The target is a bacterial DUF4258 domain-containing protein.

Target sequence: MNNSEKDSILFEIITPLGFVVRTTVGYWNIISTVKHPIMQNRLEDVMQTLMSPDEIRVSKNDEKVFLFYRADGNKRWVCAVSKKLEIDGFLITAYRTSAIKEGILLWQK

Starting minibinder sequence: EKMTLEELIDKLVEKGKKYKNSKDKKAFFKVLFELADEFLKENKNVSKKDLIKIKQILYLFAEDYDDAFDEYFERFRRRLQ

Modelled complex:
């Protein structure tokens, strides 16, 4: 994968909070191969979690960090974590979890 | 002998891979932060887009290193501004 391919936009998703979250091919590759390998085949789940979450929480430590949760089977969720900048945001990380435990509830479908 | 942005990003990722199994994750996050900080001291004209790229990589690995993400982010910001 060459450098210009790493910087290519992989997705841009409008979230229920009204801002776009994006990531690049290279950044997703790091998430899905280094940080959270179980997410390797779950890109669509992450995109759906940003677009159609079951709930959104805001970080207690940074009011511009949002945790998007979407149910993924019994007592399991996909979490997509994003940082909002001035007008849009970027994907920080994504993982699968058995608990919704952090943040302050901001939005629920 | 200045490091390019791409070389910085590659080094941050490489070190992040090595530090995932570290017993002292706080010390290893400090290594990532200091590498990025040295780059920014030597490259005063980093664009906002490129700064976001650096922040993204630091955000990604900071959550492995057990400290409040915001503490490391704010230290990073303060040292640059």
């Amino acid at each position: 994968m060459n450098n210009s391919e790493k910087d290519s936009i992989l997705f841009e998703i409008i979230t229920p909070l009204g801002f776009v979250v994006r990531t690049t091919v290279g950044y997703w590759n790091i998430i899905s191969t280094v940080k959270h390998p179980i997410m390797q085949n779950r890109l669509e789940d992450v995109m759906q979690t940003l677009m159609s979450p079951d709930e959104i929480r805001v970080s207690k430590n940074d009011e511009k960090v949002f945790l998007f949760y979407r149910a993924d089977g019994n007592k399991r969720w996909v979490c997509a974590v994003s940082k909002k900048l001035e007008i849009d945001g970027f994907l920080i990380t994504a993982y699968r979890t058995s608990a919704i435990k952090e943040g302050i509830l901001l939005w629920q479908k | 002998e200045k490091m390019t942005l791409e070389e910085l990003i590659d080094k941050l990722v490489e070190k992040g891979k090595k530090y995932k199994n570290s017993k002292d994750k706080k010390a290893f996050f400090k290594v990532l932060f200091e590498l990025a900080d040295e780059f920014l001291k030597e490259n005063k004209n980093v664009s906002k887009k490129d700064l976001i790229k650096i922040k993204q990589i630091l955000y990604l690995f900071a959550e492995d290193y057990d400290d409040a993400f915001d503490e490391y982010f704010e230290r990073f910001r303060r040292r640059l501004q």

All structures and binding outcomes here are computed, and none comes from a measurement.

## Mutant 1

What does Y59L+L60F+D70T do to the starting design?

Result: Predicted affinity falls, so the starting design remains the current lead. In the binder's third helix, Tyr59 rests against target Phe90 and Ile92, and Leu60 against target Ile30, Ile31 and Lys35. The mutant cannot be placed reliably on the target. Shrinking one packing side chain while enlarging its neighbour may spoil the fit, though no edit is isolated.

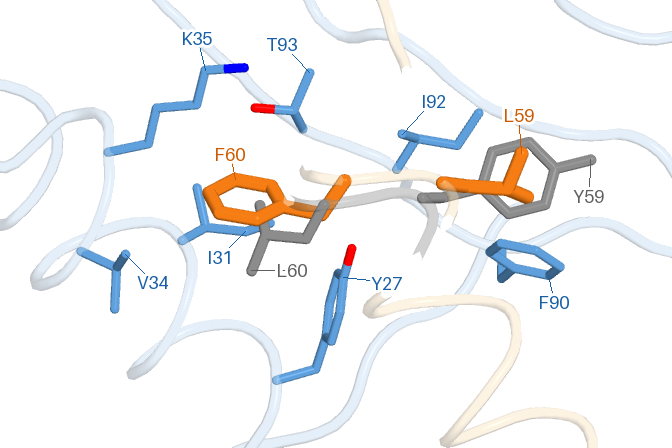
L60F and Y59L are shown near target Ile31, Lys35, Phe90 and Ile92, with old side chains gray, new ones orange and target residues blue. Each close-up shows one of several predicted models, with close polar atoms joined by dashes; the text goes by what most predictions agree on, which may be fewer bonds.

## Mutant 2

How does E6D+E63H compare with the current lead?

Result: It comes out ahead in the prediction, and both edits are carried forward. In the first helix, binder Glu6 lies against target Asn3, whereas Asp6 forms a salt bridge with target Lys6. In a binder loop, Glu63 only grazes target Lys35, while His63 settles against target Val81 and Ile92. A ring plausibly suits that nonpolar patch better than a carboxylate, but either edit could account for the gain.

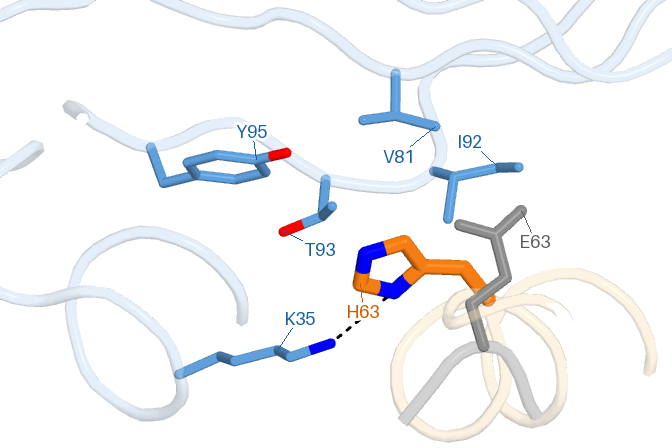
E63H is shown near target Lys35, Val81 and Ile92, with the old binder laid onto the new pose.

## Mutant 3

What follows from V13F+K53H?

Result: Computed binding goes down, and the edits are dropped. Binder Val13, in the first helix, nestles against target Ile30 and Val34, and binder Lys53, in the third, pairs with target Asp7. The mutant has no dependable pose to inspect. Phenylalanine may be too bulky here, and the shorter, mostly neutral histidine is probably a poor substitute in a salt bridge.

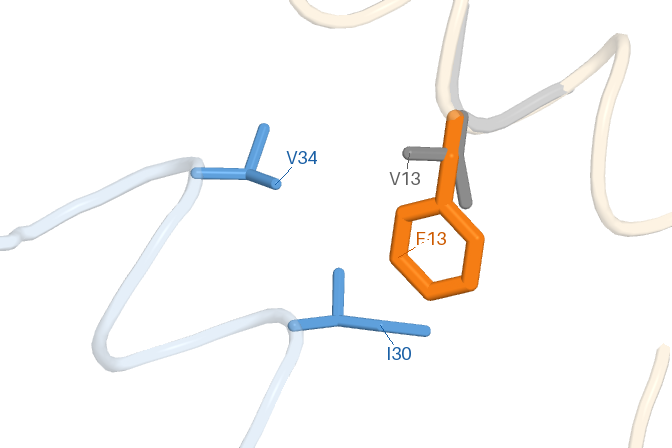
V13F is shown beside target Ile30 and Val34, with the mutant laid onto the earlier pose.

## Mutant 4

Does Q56E+Y65F+D70V change the prediction?

Result: Predicted affinity is about the same, and the current lead stays. Like glutamine, binder Glu56 touches target Tyr27 and Phe90 and makes a backbone hydrogen bond to that tyrosine, but it adds a salt bridge to target Arg22. Binder Phe65 gains a backbone hydrogen bond to target Asn61, and D70V removes a negative charge near target Asp62. These changes look favorable, so the contacts do not explain the tie.

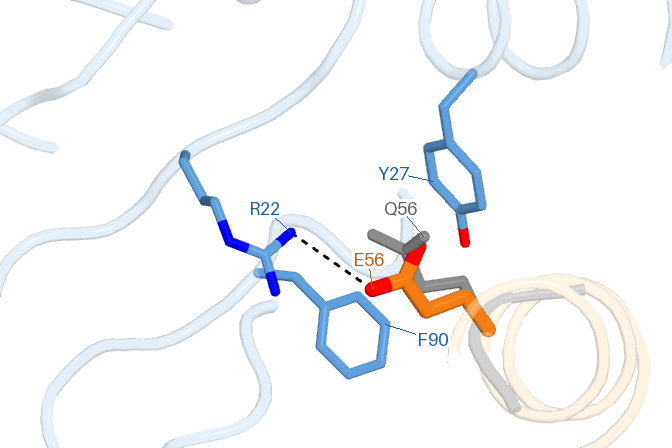
Q56E is shown with target Arg22, Tyr27 and Phe90.

## Mutant 5

What is the effect of K17V+D70V?

Result: Computed binding holds roughly level, and neither edit is kept. Binder Lys17, in the first helix, leans on target Val34, which the shorter valine hardly reaches. D70V again removes the like charge near target Asp62, but binder Asp64 now approaches another acid, target Glu102. Gains and losses may cancel.

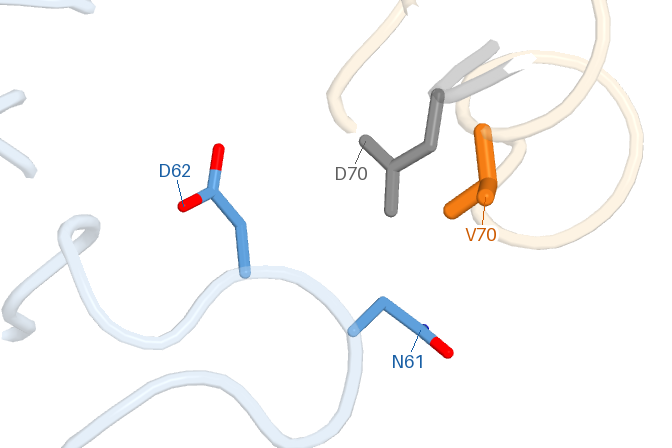
D70V is shown beside target Asn61 and Asp62.

## Mutant 6

How does D66T+D67V, at the start of the fourth helix, fare?

Result: The pair is expected to enhance affinity, and this mutant becomes the current lead. Both binder aspartates only brush target Asn61. In their place, Thr66 hydrogen-bonds to target Asp62 and Val67 sits against it. Removing two negative charges beside an acidic target loop is a plausible reason for the gain. Elsewhere, binder Phe61 gains contact with target Lys35, binder His63 leaves target Val81, and binder Tyr59 loses hydrogen bonds to target Asp62 and Lys83.

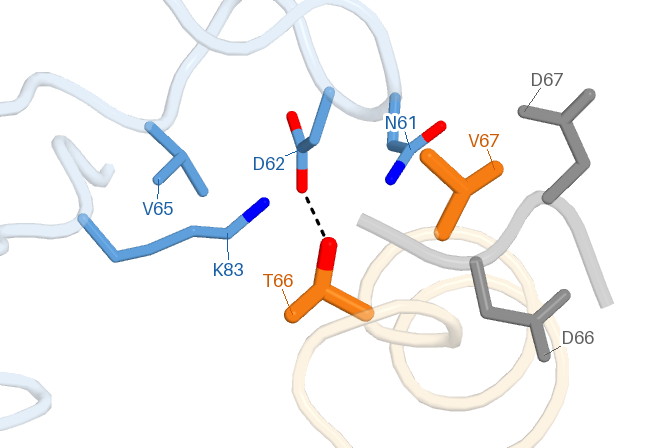
D66T and D67V are shown near target Asn61 and Asp62, with the old binder laid onto the new pose.

## Mutant 7

What happens with N45D+K49Q?

Result: The prediction is essentially unchanged, as is the current lead. Binder loop position 45 makes no lasting target contact with either side chain. K49Q, in the third helix, gives up a salt bridge to target Asp7, which suggests that this particular bridge is dispensable.

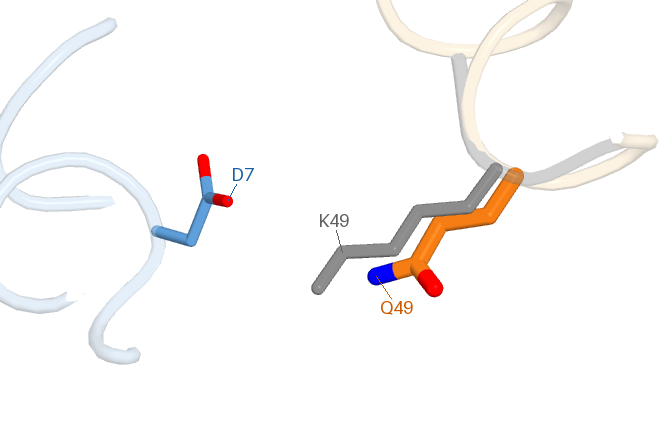
K49Q is shown with target Asp7.

## Mutant 8

Where does I9V+D70V stand against the current lead?

Result: It comes out behind in the prediction and is set aside. Binder Ile9 skims target Ile30, and valine loses that touch. In the current lead, binder Asp70 has a salt bridge to target Lys83 that it lacked when mutants 4 and 5 were made, so replacing it may now cost more. The binder also shifts, and its Thr66 and Val67 lose their contacts with target Asp62.

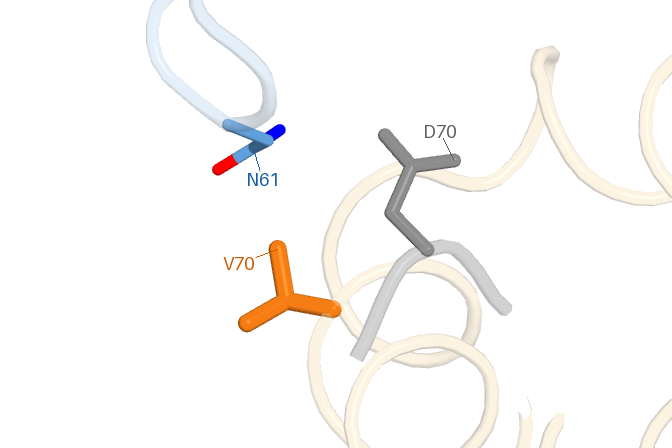
D70V is shown near target Asn61, with the old binder laid onto the new pose.

## Mutant 9

What does D6G+V67R do?

Result: Predicted affinity hardly moves, and the edits are not adopted. Binder Gly6 forfeits the salt bridge to target Lys6 and a hydrogen bond to target Asn3. Binder Arg67 lies against target Asp62, as valine does. Either the contacts at binder position 6 matter little, or arginine near an acidic loop makes up for them.

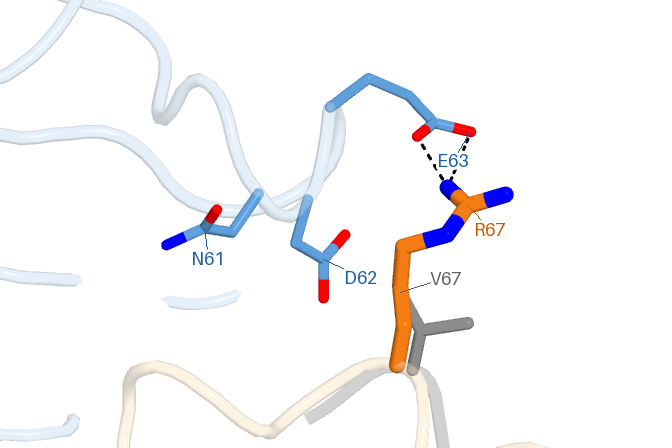
V67R is shown with target Asn61, Asp62 and Glu63.

## Mutant 10

How does the prediction respond to T66K+V67R?

Result: Computed binding goes down sharply, so the current lead stands. Binder Lys66 lies along target Asn61 and Asp62 without threonine's hydrogen bond, and binder Arg67 finds no stable partner. Since V67R is tolerated in mutant 9, suspicion falls on T66K or the combination. Positive charge alone does not appear to satisfy this acidic loop.

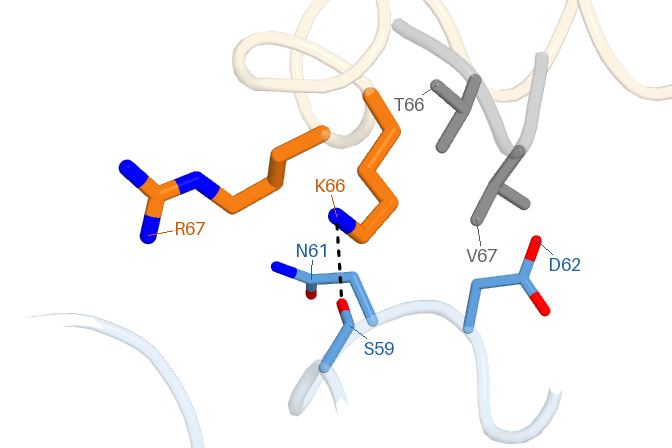
T66K and V67R are shown near target Ser59, Asn61 and Asp62, with the old binder laid onto the new pose.

## Mutant 11

What comes of E1N+K20E+K49Q?

Result: Predicted affinity rises, and all three edits enter the current lead. Binder Lys20, in a loop, has no steady partner, but Glu20 forms a salt bridge with target Lys35. Binder Lys17 gains a hydrogen bond to the backbone of target Val34, while binder Leu60 loses its backbone hydrogen bond to target Lys35. The charge reversal is the likeliest contributor, since binder position 1 makes no lasting contact and K49Q is part of the neutral mutant 7.

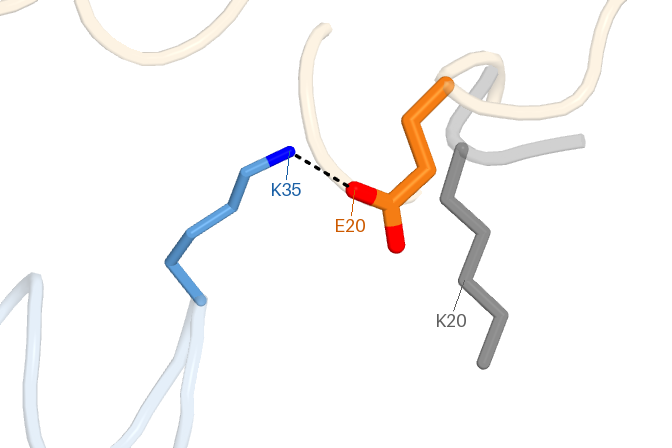
K20E is shown with target Lys35.

## Mutant 12

How does H63V+D70V+R75K compare?

Result: The combination is expected to hurt binding and is dropped. Binder Val63 sits against target Ile92, which histidine only grazes, and binder position 75 stays out of contact. D70V removes the salt bridge to target Lys83, while binder Asp64, Thr66 and Val67 lose contacts with target Asn61 and Asp62. The resemblance to mutant 8 points toward D70V without proving it.

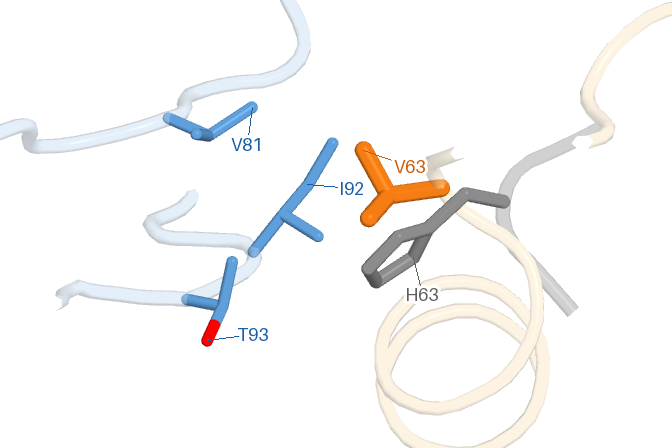
H63V is shown with target Val81, Ile92 and Thr93.

## Mutant 13

What does Q56E+Y59D do in the third helix?

Result: It is expected to reduce affinity greatly and is not kept. Binder Glu56 preserves glutamine's contacts, and the same edit is tolerated in mutant 4. Binder Tyr59 spreads over target Lys83, Phe90 and Ile92, whereas Asp59 scarcely reaches the last two. Putting a small charged group in place of a ring on this largely nonpolar surface is the probable cause.

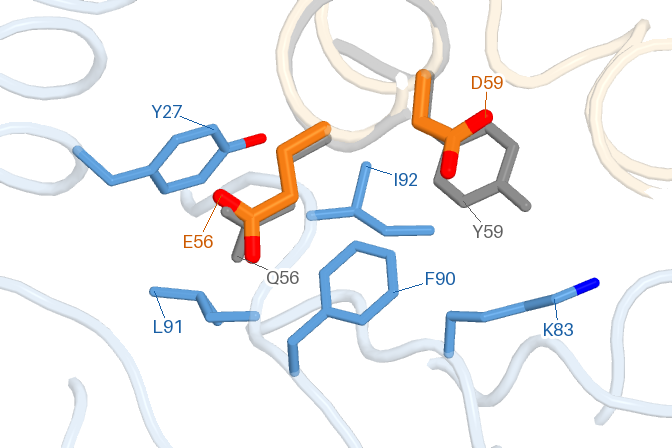
Q56E and Y59D are shown with target Tyr27, Lys83, Phe90 and Ile92.

## Mutant 14

What is the outcome of E20Q+L60F?

Result: The mutant comes out far behind in the prediction, leaving the current lead in place. Binder Gln20 loses the salt bridge to target Lys35. Binder Phe60 keeps leucine's contacts with target Lys35 and Thr93 and adds target Ile30, Ile31 and Val34, yet binder Val13 and Lys17 lose interactions with that valine. The larger ring may crowd its neighbours, which would also fit mutant 1, although neither mutant tests it alone.

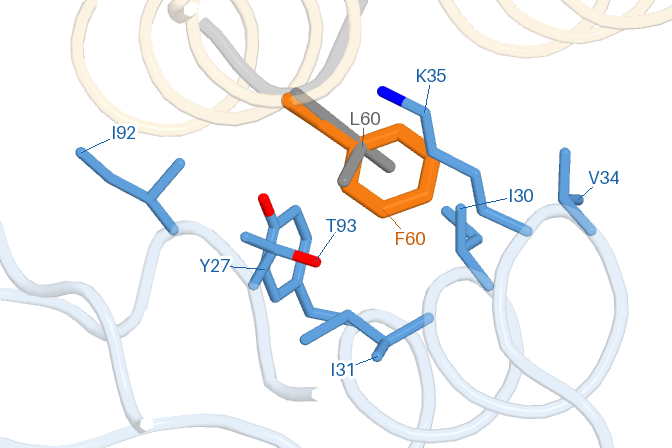
L60F is shown among target Ile30, Ile31, Val34, Lys35 and Thr93.

## Mutant 15

How does H63V+R79L fare?

Result: Computed binding goes up, making this the current lead. Binder Val63 again turns a glancing touch on target Ile92 into nonpolar packing, this time with binder Asp70 retained. Binder position 79, in the fourth helix, has no steady target contact before or after. Valine offers the more direct explanation, though an indirect effect of R79L remains possible.

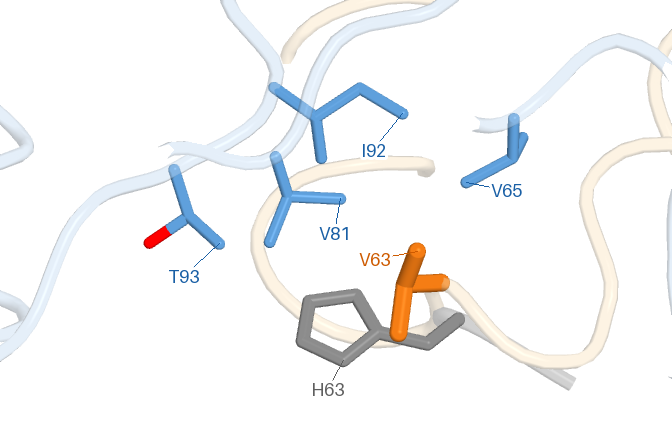
H63V is shown with target Val65, Val81, Ile92 and Thr93.

## Mutant 16

What happens with the loop edits N21D+Y65F?

Result: Predicted affinity falls steeply, and both are discarded. Neither position holds a target contact before or after, so direct contacts do not explain the drop. Elsewhere, binder Asp64 and Thr66 lose hydrogen bonds to target Asn61 and Asp62, while binder Tyr59 regains those to target Asp62 and Lys83, hinting at an indirect rearrangement.

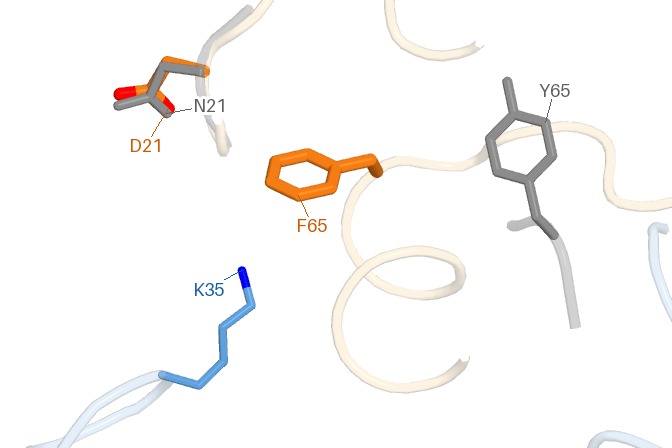
Y65F and N21D are shown with target Lys35, with the old binder laid onto the new pose.

## Mutant 17

Where does F33Y+T66D+D70V land?

Result: It lands behind the current lead in the prediction and is dropped. Binder position 33, in the second helix, makes no lasting target contact. Binder Asp66 hydrogen-bonds to target Asn61 instead of Asp62 and sits near the like charge of target Glu102. The salt bridge from binder Asp70 to target Lys83 disappears, and the pose shifts. Repulsion and the missing bridge may both contribute.

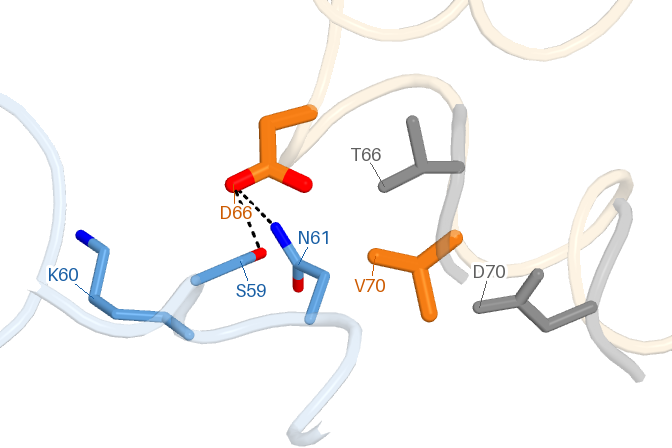
T66D and D70V are shown near target Ser59, Lys60 and Asn61, with the old binder laid onto the new pose.

## Mutant 18

What is the effect of K55Q+A68P?

Result: The pair is expected to reduce affinity and is not carried forward. Binder Gln55, in the third helix, picks up contact with target Phe90, but the binder moves, and its Asp64, Thr66 and Val67 lose contacts with target Asn61 and Asp62. Binder Pro68 has no steady target partner, though proline could distort the start of the fourth helix.

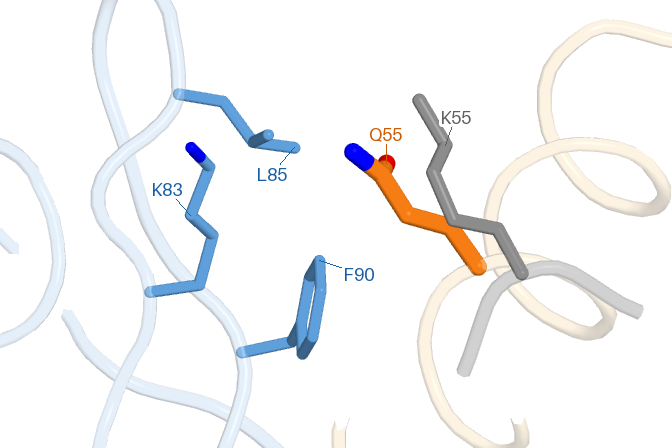
K55Q is shown with target Lys83, Leu85 and Phe90.

## What the target wants

Mutant 15 is the best design overall and comes out far ahead of the start in the prediction. It carries E1N+E6D+K20E+K49Q+E63V+D66T+D67V+R79L.

Final sequence: NKMTLDELIDKLVEKGKKYENSKDKKAFFKVLFELADEFLKENKNVSKQDLIKIKQILYLFAVDYTVAFDEYFERFRRLLQ

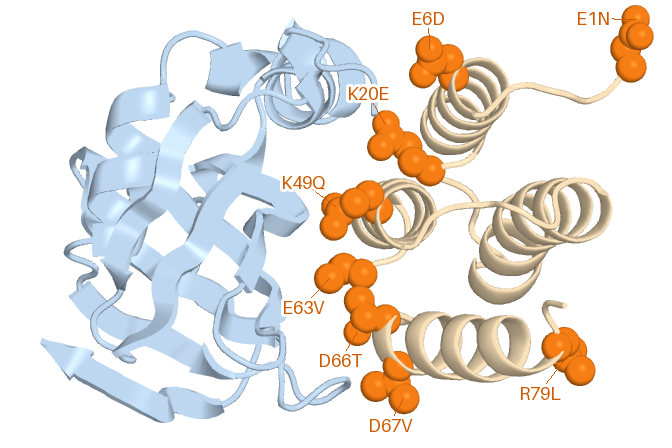
The whole final complex is shown with the target pale blue, the binder pale orange and side chains that differ from the start as orange spheres.

The predictions favor a closely fitted, largely nonpolar centre. Binder Gln56 and Ile57 cover target Tyr27, an aromatic Tyr59 covers target Phe90 and Ile92, and binder Leu60 and Phe61 lie against target Lys35. A compact nonpolar side chain at binder position 63 suits target Ile92, while binder Val13 and Lys17 meet target Val34.

Around that centre, they favor complementary polar groups: binder Glu20 for target Lys35, binder Lys53 for target Asp7, and binder Asp70 where it reaches target Lys83. At the target's Asn61 and Asp62 loop, they favor hydrogen bonds from binder Asp64 and a small, neutral Thr66, with Val67 alongside. Salt bridges from binder positions 6 and 49 appear less important.

Because every mutant combines edits, the cautions are inferences. The predictions argue against phenylalanine at binder positions 13 and 60, losing the ring at 59, either charge at 66, proline at 68, and N21D combined with Y65F. They also tend to favor poses in which target Asp62 hydrogen-bonds to binder Thr66 over those in which it bonds to binder Tyr59.